Engineer: The target is a STAS/SEC14 domain-containing protein from Myxococcota: MTAMSTPPFEPWLTLRVDGPVAVMTRTATPFERIEDVRRAYGTLTETLEALEAVPCLLTDLRPAPGRNDPAFEKVLAPLRRRIYAAFERRAVVVRTAIGRLQVQRHADADGIAMRVFLEPDEALDWLRGS

The starting minibinder is: SEEMSEEEKEELKRLREKIVRIFEKVLEAAKENGVSESILKLIRMFIEVAENATSVDELRELFDLFLDWYKENLGDILGGIDLDIDD

In silico complex, binder last:
Amino acid sequence: MTAMSTPPFEPWLTLRVDGPVAVMTRTATPFERIEDVRRAYGTLTETLEALEAVPCLLTDLRPAPGRNDPAFEKVLAPLRRRIYAAFERRAVVVRTAIGRLQVQRHADADGIAMRVFLEPDEALDWLRGS
Amino acid sequence: SEEMSEEEKEELKRLREKIVRIFEKVLEAAKENGVSESILKLIRMFIEVAENATSVDELRELFDLFLDWYKENLGDILGGIDLDIDD
């Protein structure tokens, strides 16, 4: 890593902005400590909340490790809700149809309007109104 | 690239038909019992995933998930539905 600085949420999360869409990726790098979860998602949340003219969020979970440790999920859940609240439209991309069902089930239970896709291009099209 | 044998295709077809039939029975029973639209939507998503599954392993994983969800959300309401897919 030889750039000016590495964002505090790497290597667990990456972020790019593609016009009206913030693209967040949960990488394959596992979290080992709760403090890393809090710091990574905390700083990512602040970064996302500061974006202007970016009404859409795409969350790419395809690289993500399997299940989160329950203790990590407890820290993550409120930050995830803040992230979602910062955007008008939300899409999630997953690897499997069963993963799609699980993410959609949890979103519906939490009352969060979002769509879940298997293909990133379909998610981007939907986010942009295509 | 590797294709499924005819035996595997027949097993997939039989399992899919049985699972979809079970999910459809649960959907109809849920409608008759006035469960929330959120529950009905999820049952319809289970059906969609079953109809598009590409392997027996995927169908069995889906069904295991359905059973756990069903027991937690509908089992006391909709008793009497046969959920056994193994013959």

Analyst: All structures and effects here are a model's predictions, likely but unverified by measurement.

Engineer: Would swapping the starting binder, our reference, for the F46V and L62I variant improve our hit?

Analyst: No, a large predicted setback. Binder F46, in helix 2, rests on target L101, and L62, in helix 3, on target I98. The variant has no reliable placement. Valine is smaller and both replacements are beta-branched, so packing and helix stability may suffer.

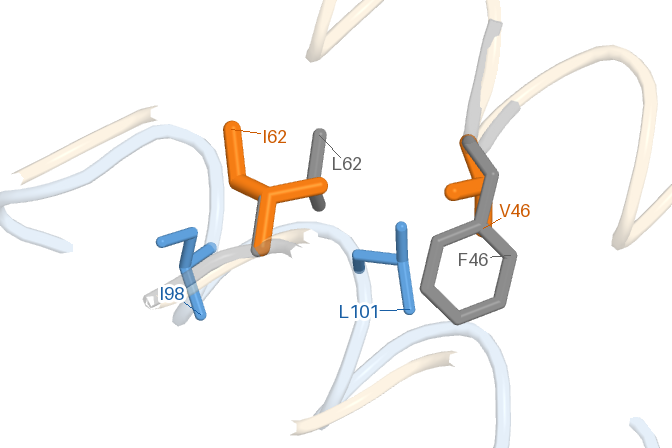
F46V and L62I overlaid on the reference pose near target I98 and L101, with old side chains gray, new ones orange and target residues blue. Only one of the repeated predictions is pictured each time, with dashes for its possible hydrogen bonds; a bond that most other predictions lack is treated as absent in the text.

Engineer: Is the design with E48T and L62I a stronger binder than the reference?

Analyst: No, it is predicted to be weaker, with an uncertain pose. Binder E48 forms a salt bridge with target R100, which neutral threonine cannot keep. L62I may also contribute.

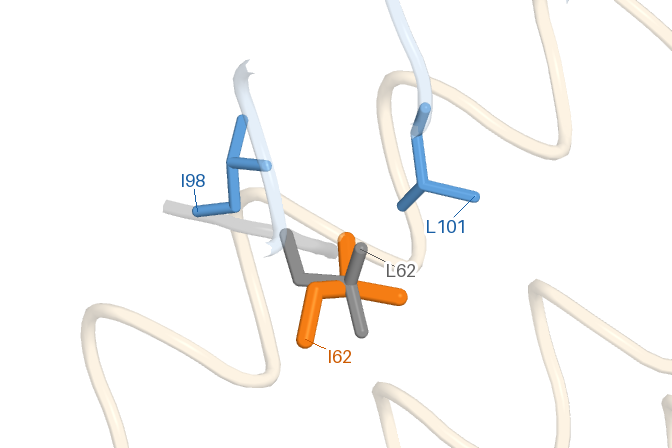
L62I beside target I98 and L101.

Engineer: Good or bad for binding: L42A, F46L and L65A?

Analyst: Very bad, the model suggests. The original residues lie against target R105, L101 and Q102, respectively. Shrinking them all probably strips away too much packing surface, and no convincing complex emerges.

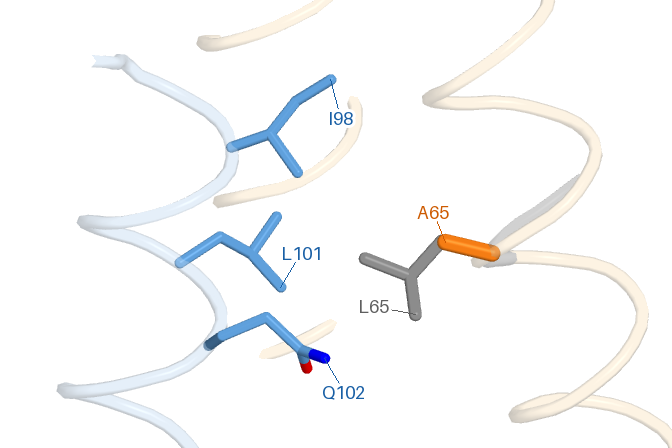
L65A overlaid on the reference pose near target I98, L101 and Q102.

Engineer: Do S38K, V49M and L62I weaken the interaction?

Analyst: Yes, the predicted interaction weakens sharply. Binder S38 grazes target D108, while V49 sits against target A97 and L101. Lysine could complement the aspartate, but methionine may be too long for valine's spot. With the pose unresolved and L62I present again, the cause stays open.

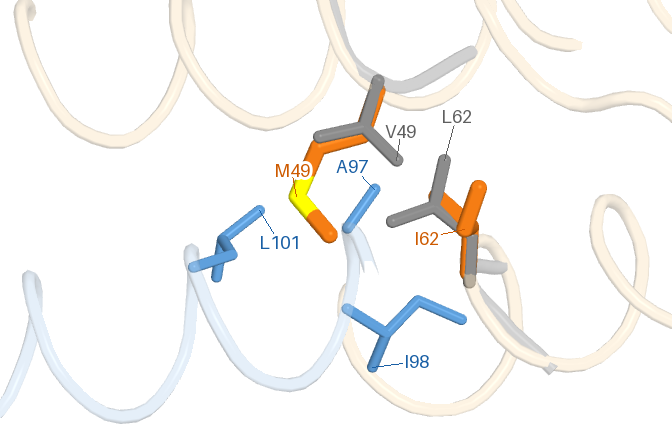
V49M and L62I overlaid on the reference pose near target A97, I98 and L101.

Engineer: Are K41E, M45E and V49L harmful or helpful?

Analyst: Very harmful, according to the prediction, which finds no dependable pose. Binder K41 only brushes target Q104, but M45 covers target L101 and Q104. Glutamate at 45 would put charge against a hydrophobic side chain, a plausible penalty, and leucine may crowd position 49.

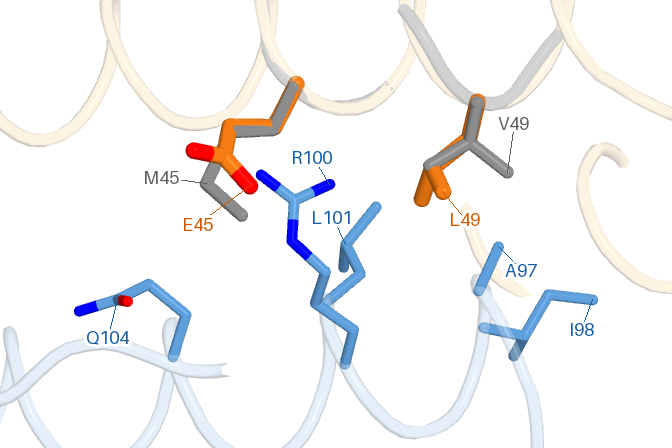
M45E and V49L overlaid on the reference pose near target A97, L101 and Q104.

Engineer: Would switching to E28K, V35A and F46L improve our hit?

Analyst: No, a predicted setback. Binder positions 28, in helix 1, and 35, in a loop, make no lasting target contact before or after. Leucine at 46 hardly reaches target L101, where phenylalanine packs, suggesting that reach matters. Effects on the binder's fold remain possible.

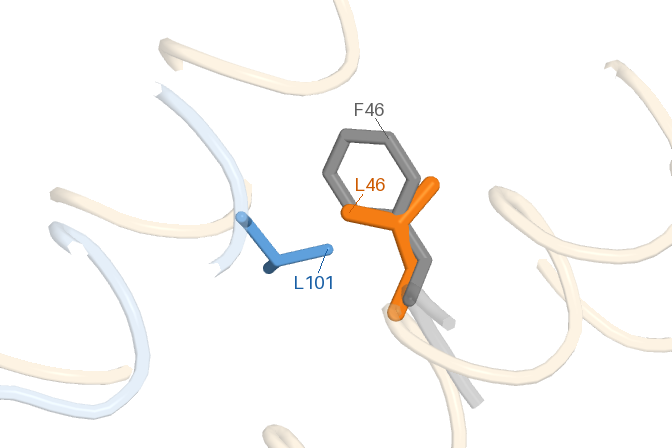
F46L beside target L101.

Engineer: Does the design with E58Q and L65Y bind more strongly?

Analyst: No, its computed binding is weaker. Binder E58 skims target I98, and L65 leans on target Q102. Losing the charge or burying tyrosine's hydroxyl could be costly, but the variant's placement is too uncertain to tell.

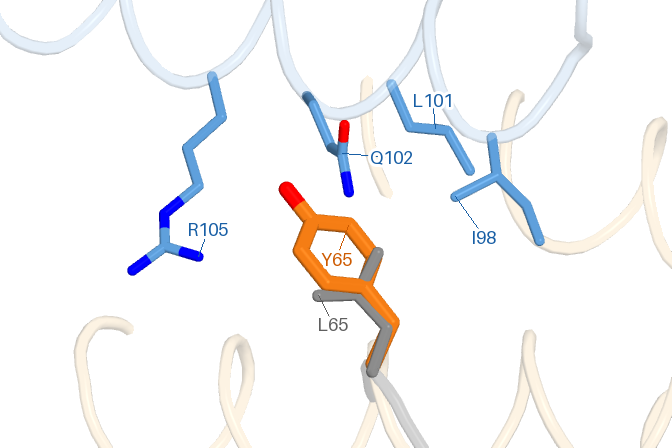
L65Y among target I98, L101, Q102 and R105.

Engineer: Good or bad for binding: F46Y and E48W?

Analyst: Bad, as modelled, and the pose is unsettled. Tryptophan cannot keep the salt bridge to target R100, and tyrosine adds a polar group near target L101. Either could explain the loss.

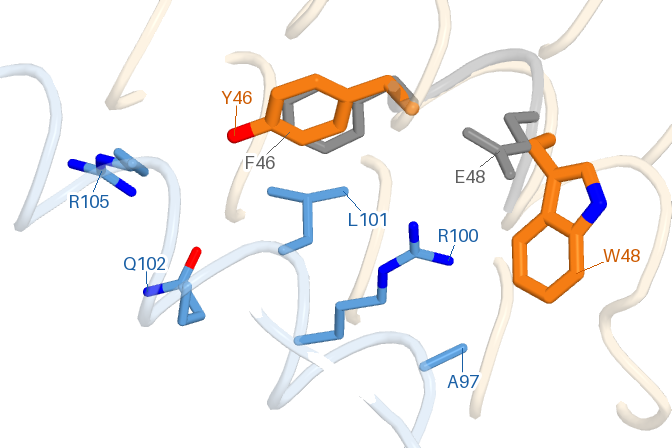
F46Y and E48W near target R100 and L101.

Engineer: Do S38N and V49D weaken the interaction?

Analyst: Yes, they are expected to weaken it greatly, leaving no clear binding mode. Asparagine is a mild change near target D108. I suspect the new aspartate more, since it puts charge where valine meets the nonpolar target residues A97 and L101.

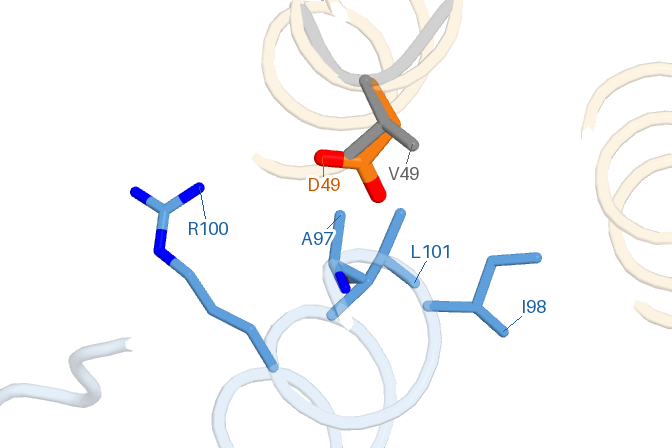
V49D overlaid on the reference pose near target A97 and L101.

Engineer: Are R16Q, S38N and K41N harmful or helpful?

Analyst: Helpful, the model indicates, so all three enter the reference. Binder position 16 has no stable target contact either way, N38 grazes target D108 as serine does, and N41 gives up lysine's faint touch on target Q104. These contacts don't explain the gain. Removing positive charge might suit this arginine-rich site.

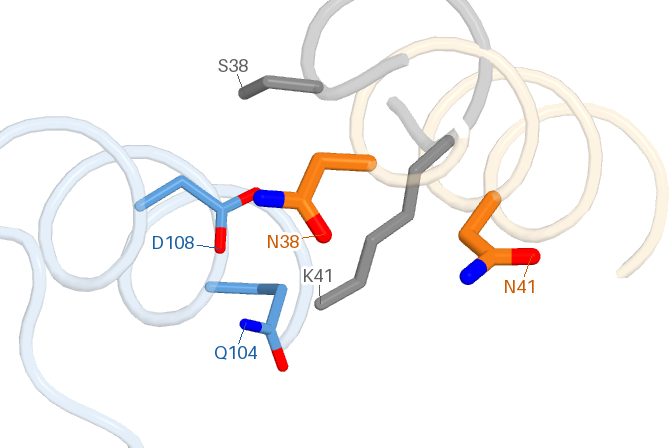
S38N and K41N near target Q104 and D108.

Engineer: Would adding V49S and E61V to this reference improve our hit?

Analyst: No, the prediction is a setback. Binder position 61 packs against target I98 as either glutamate or valine. Serine at 49, however, only brushes target A97 and L101, so losing valine's hydrophobic fit is the likelier cause.

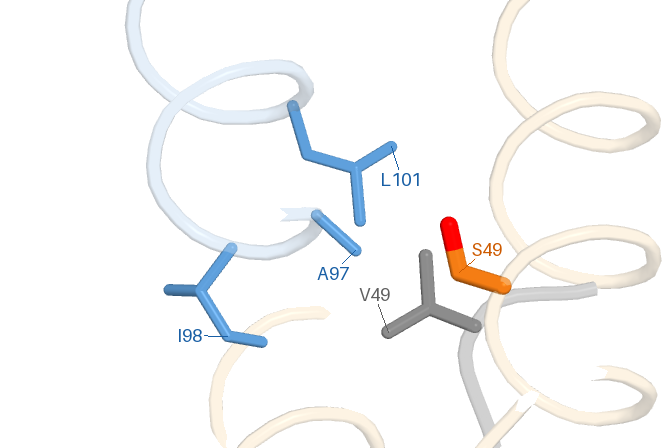
V49S beside target A97, I98 and L101.

Engineer: Is the design with L42M and L65F a stronger binder?

Analyst: Yes, it is predicted to be stronger and becomes the reference. Binder F65 keeps leucine's contact with target Q102 and extends to L101 and R105, probably thanks to its broad ring. Binder M42 retains target Q104 but releases R105. Elsewhere, binder D68 gains a salt bridge to target R105, while binder L62 loosens from target I98.

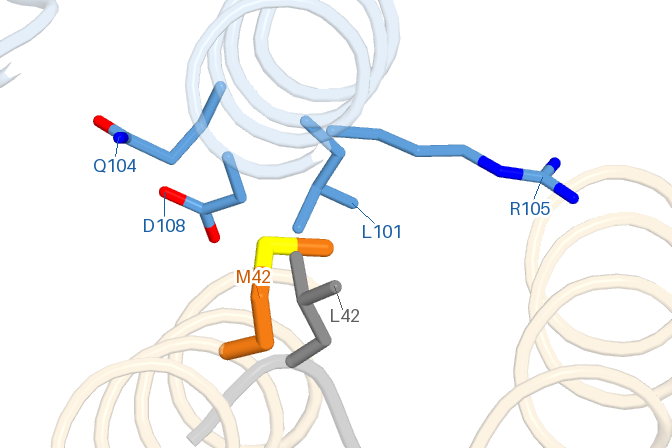
L42M near target Q104 and R105.

Engineer: Good or bad for binding: E58Y, L62R and F65M?

Analyst: Very bad in the model, with no trustworthy pose. Binder E58 and L62 lightly touch target I98, and L62 also skims target L101. Arginine would bring charge to that hydrophobic patch, tyrosine adds bulk, and F65M removes the ring spanning target L101, Q102 and R105. Any of these could hurt.

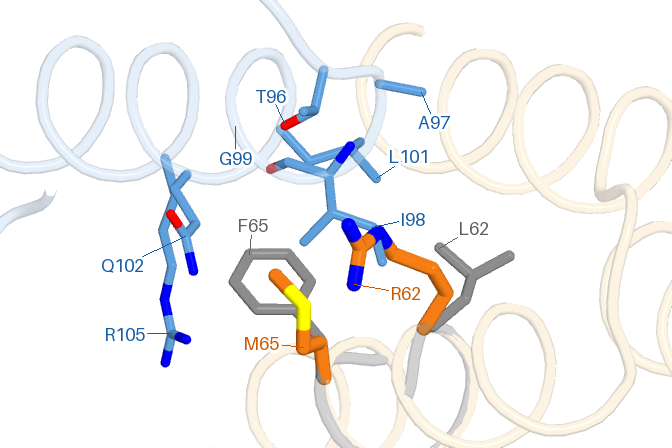
F65M and L62R overlaid on the reference pose near target I98, L101, Q102 and R105.

Engineer: Do E48F and E72D weaken the interaction?

Analyst: Yes, computed binding falls steeply. Binder D72 preserves glutamate's salt bridge to target R105, whereas F48 loses the bridge to target R100 and finds no steady replacement contact. That points toward position 48.

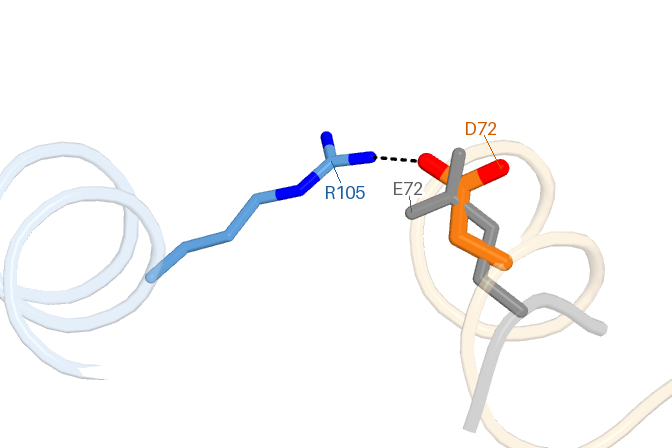
E72D beside target R105.

Engineer: Are N41Q and M42L harmful or helpful?

Analyst: Very harmful, by prediction. Binder N41 grazes target R115 in the current reference, and glutamine loses that touch. Leucine at 42 still meets target Q104. Binder L62 regains its packing against target I98, but binder D68 loses its bridge to target R105. These conservative substitutions may shift how helix 3 sits.

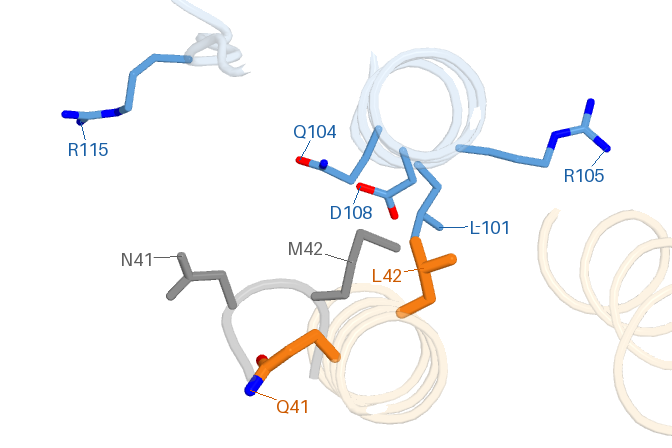
M42L and N41Q near target Q104, R105 and R115.

Engineer: Would swapping the reference for the F46M and L62F variant improve our hit?

Analyst: Yes, a predicted improvement, and both are kept. Binder F62 packs against target A97 and I98, where leucine only skims I98 and L101. Binder M46 holds on to target L101, and binder F65 now reaches target I98 too. Flexible methionine may make room for the new ring, though their contributions can't be separated.

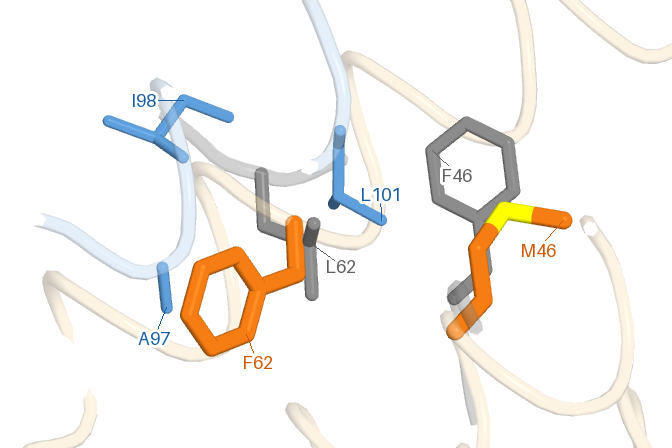
L62F and F46M beside target A97, I98 and L101.

Engineer: Which design is best overall?

Analyst: That one, carrying R16Q, S38N, K41N, L42M, F46M, L62F and L65F. It is predicted to bind far better than the start, with a confidently modelled interface: SEEMSEEEKEELKRLQEKIVRIFEKVLEAAKENGVSENILNMIRMMIEVAENATSVDELREFFDFFLDWYKENLGDILGGIDLDIDD

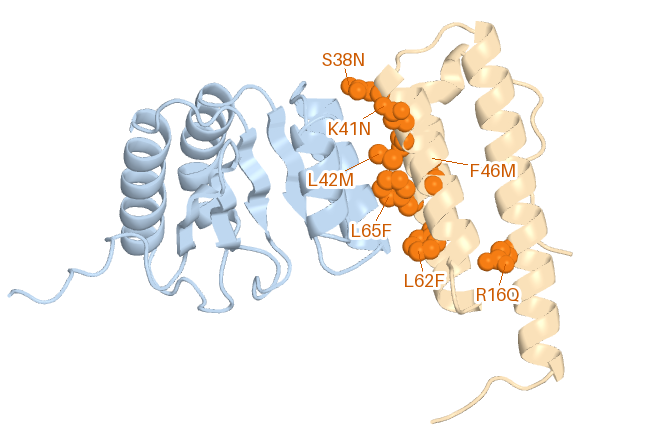
The final complex, with the target pale blue, the binder pale orange and substituted side chains as orange spheres.

Engineer: What does this target want from a binder?

Analyst: The predictions favor hydrophobic cover over the target's helical A97, I98 and L101. Binder helix 2 supplies methionines at 45 and 46 and a compact valine at 49. Helix 3 supplies phenylalanines at 62 and 65, with E61 also against target I98. Alongside, binder M42 meets target Q104 and R105, binder W69 lies on R105, and binder N38 on target D108.

They also favor acidic partners for the target's arginines: binder E48 for R100, and binder D68 and E72 for R105.

They disfavor designs that put charge at binder positions 45, 49 or 62, remove the acid at 48, shorten 46 to valine or leucine, replace V49, or pair N41Q with M42L. Because the substitutions always come in groups, each preference at a single position remains an inference.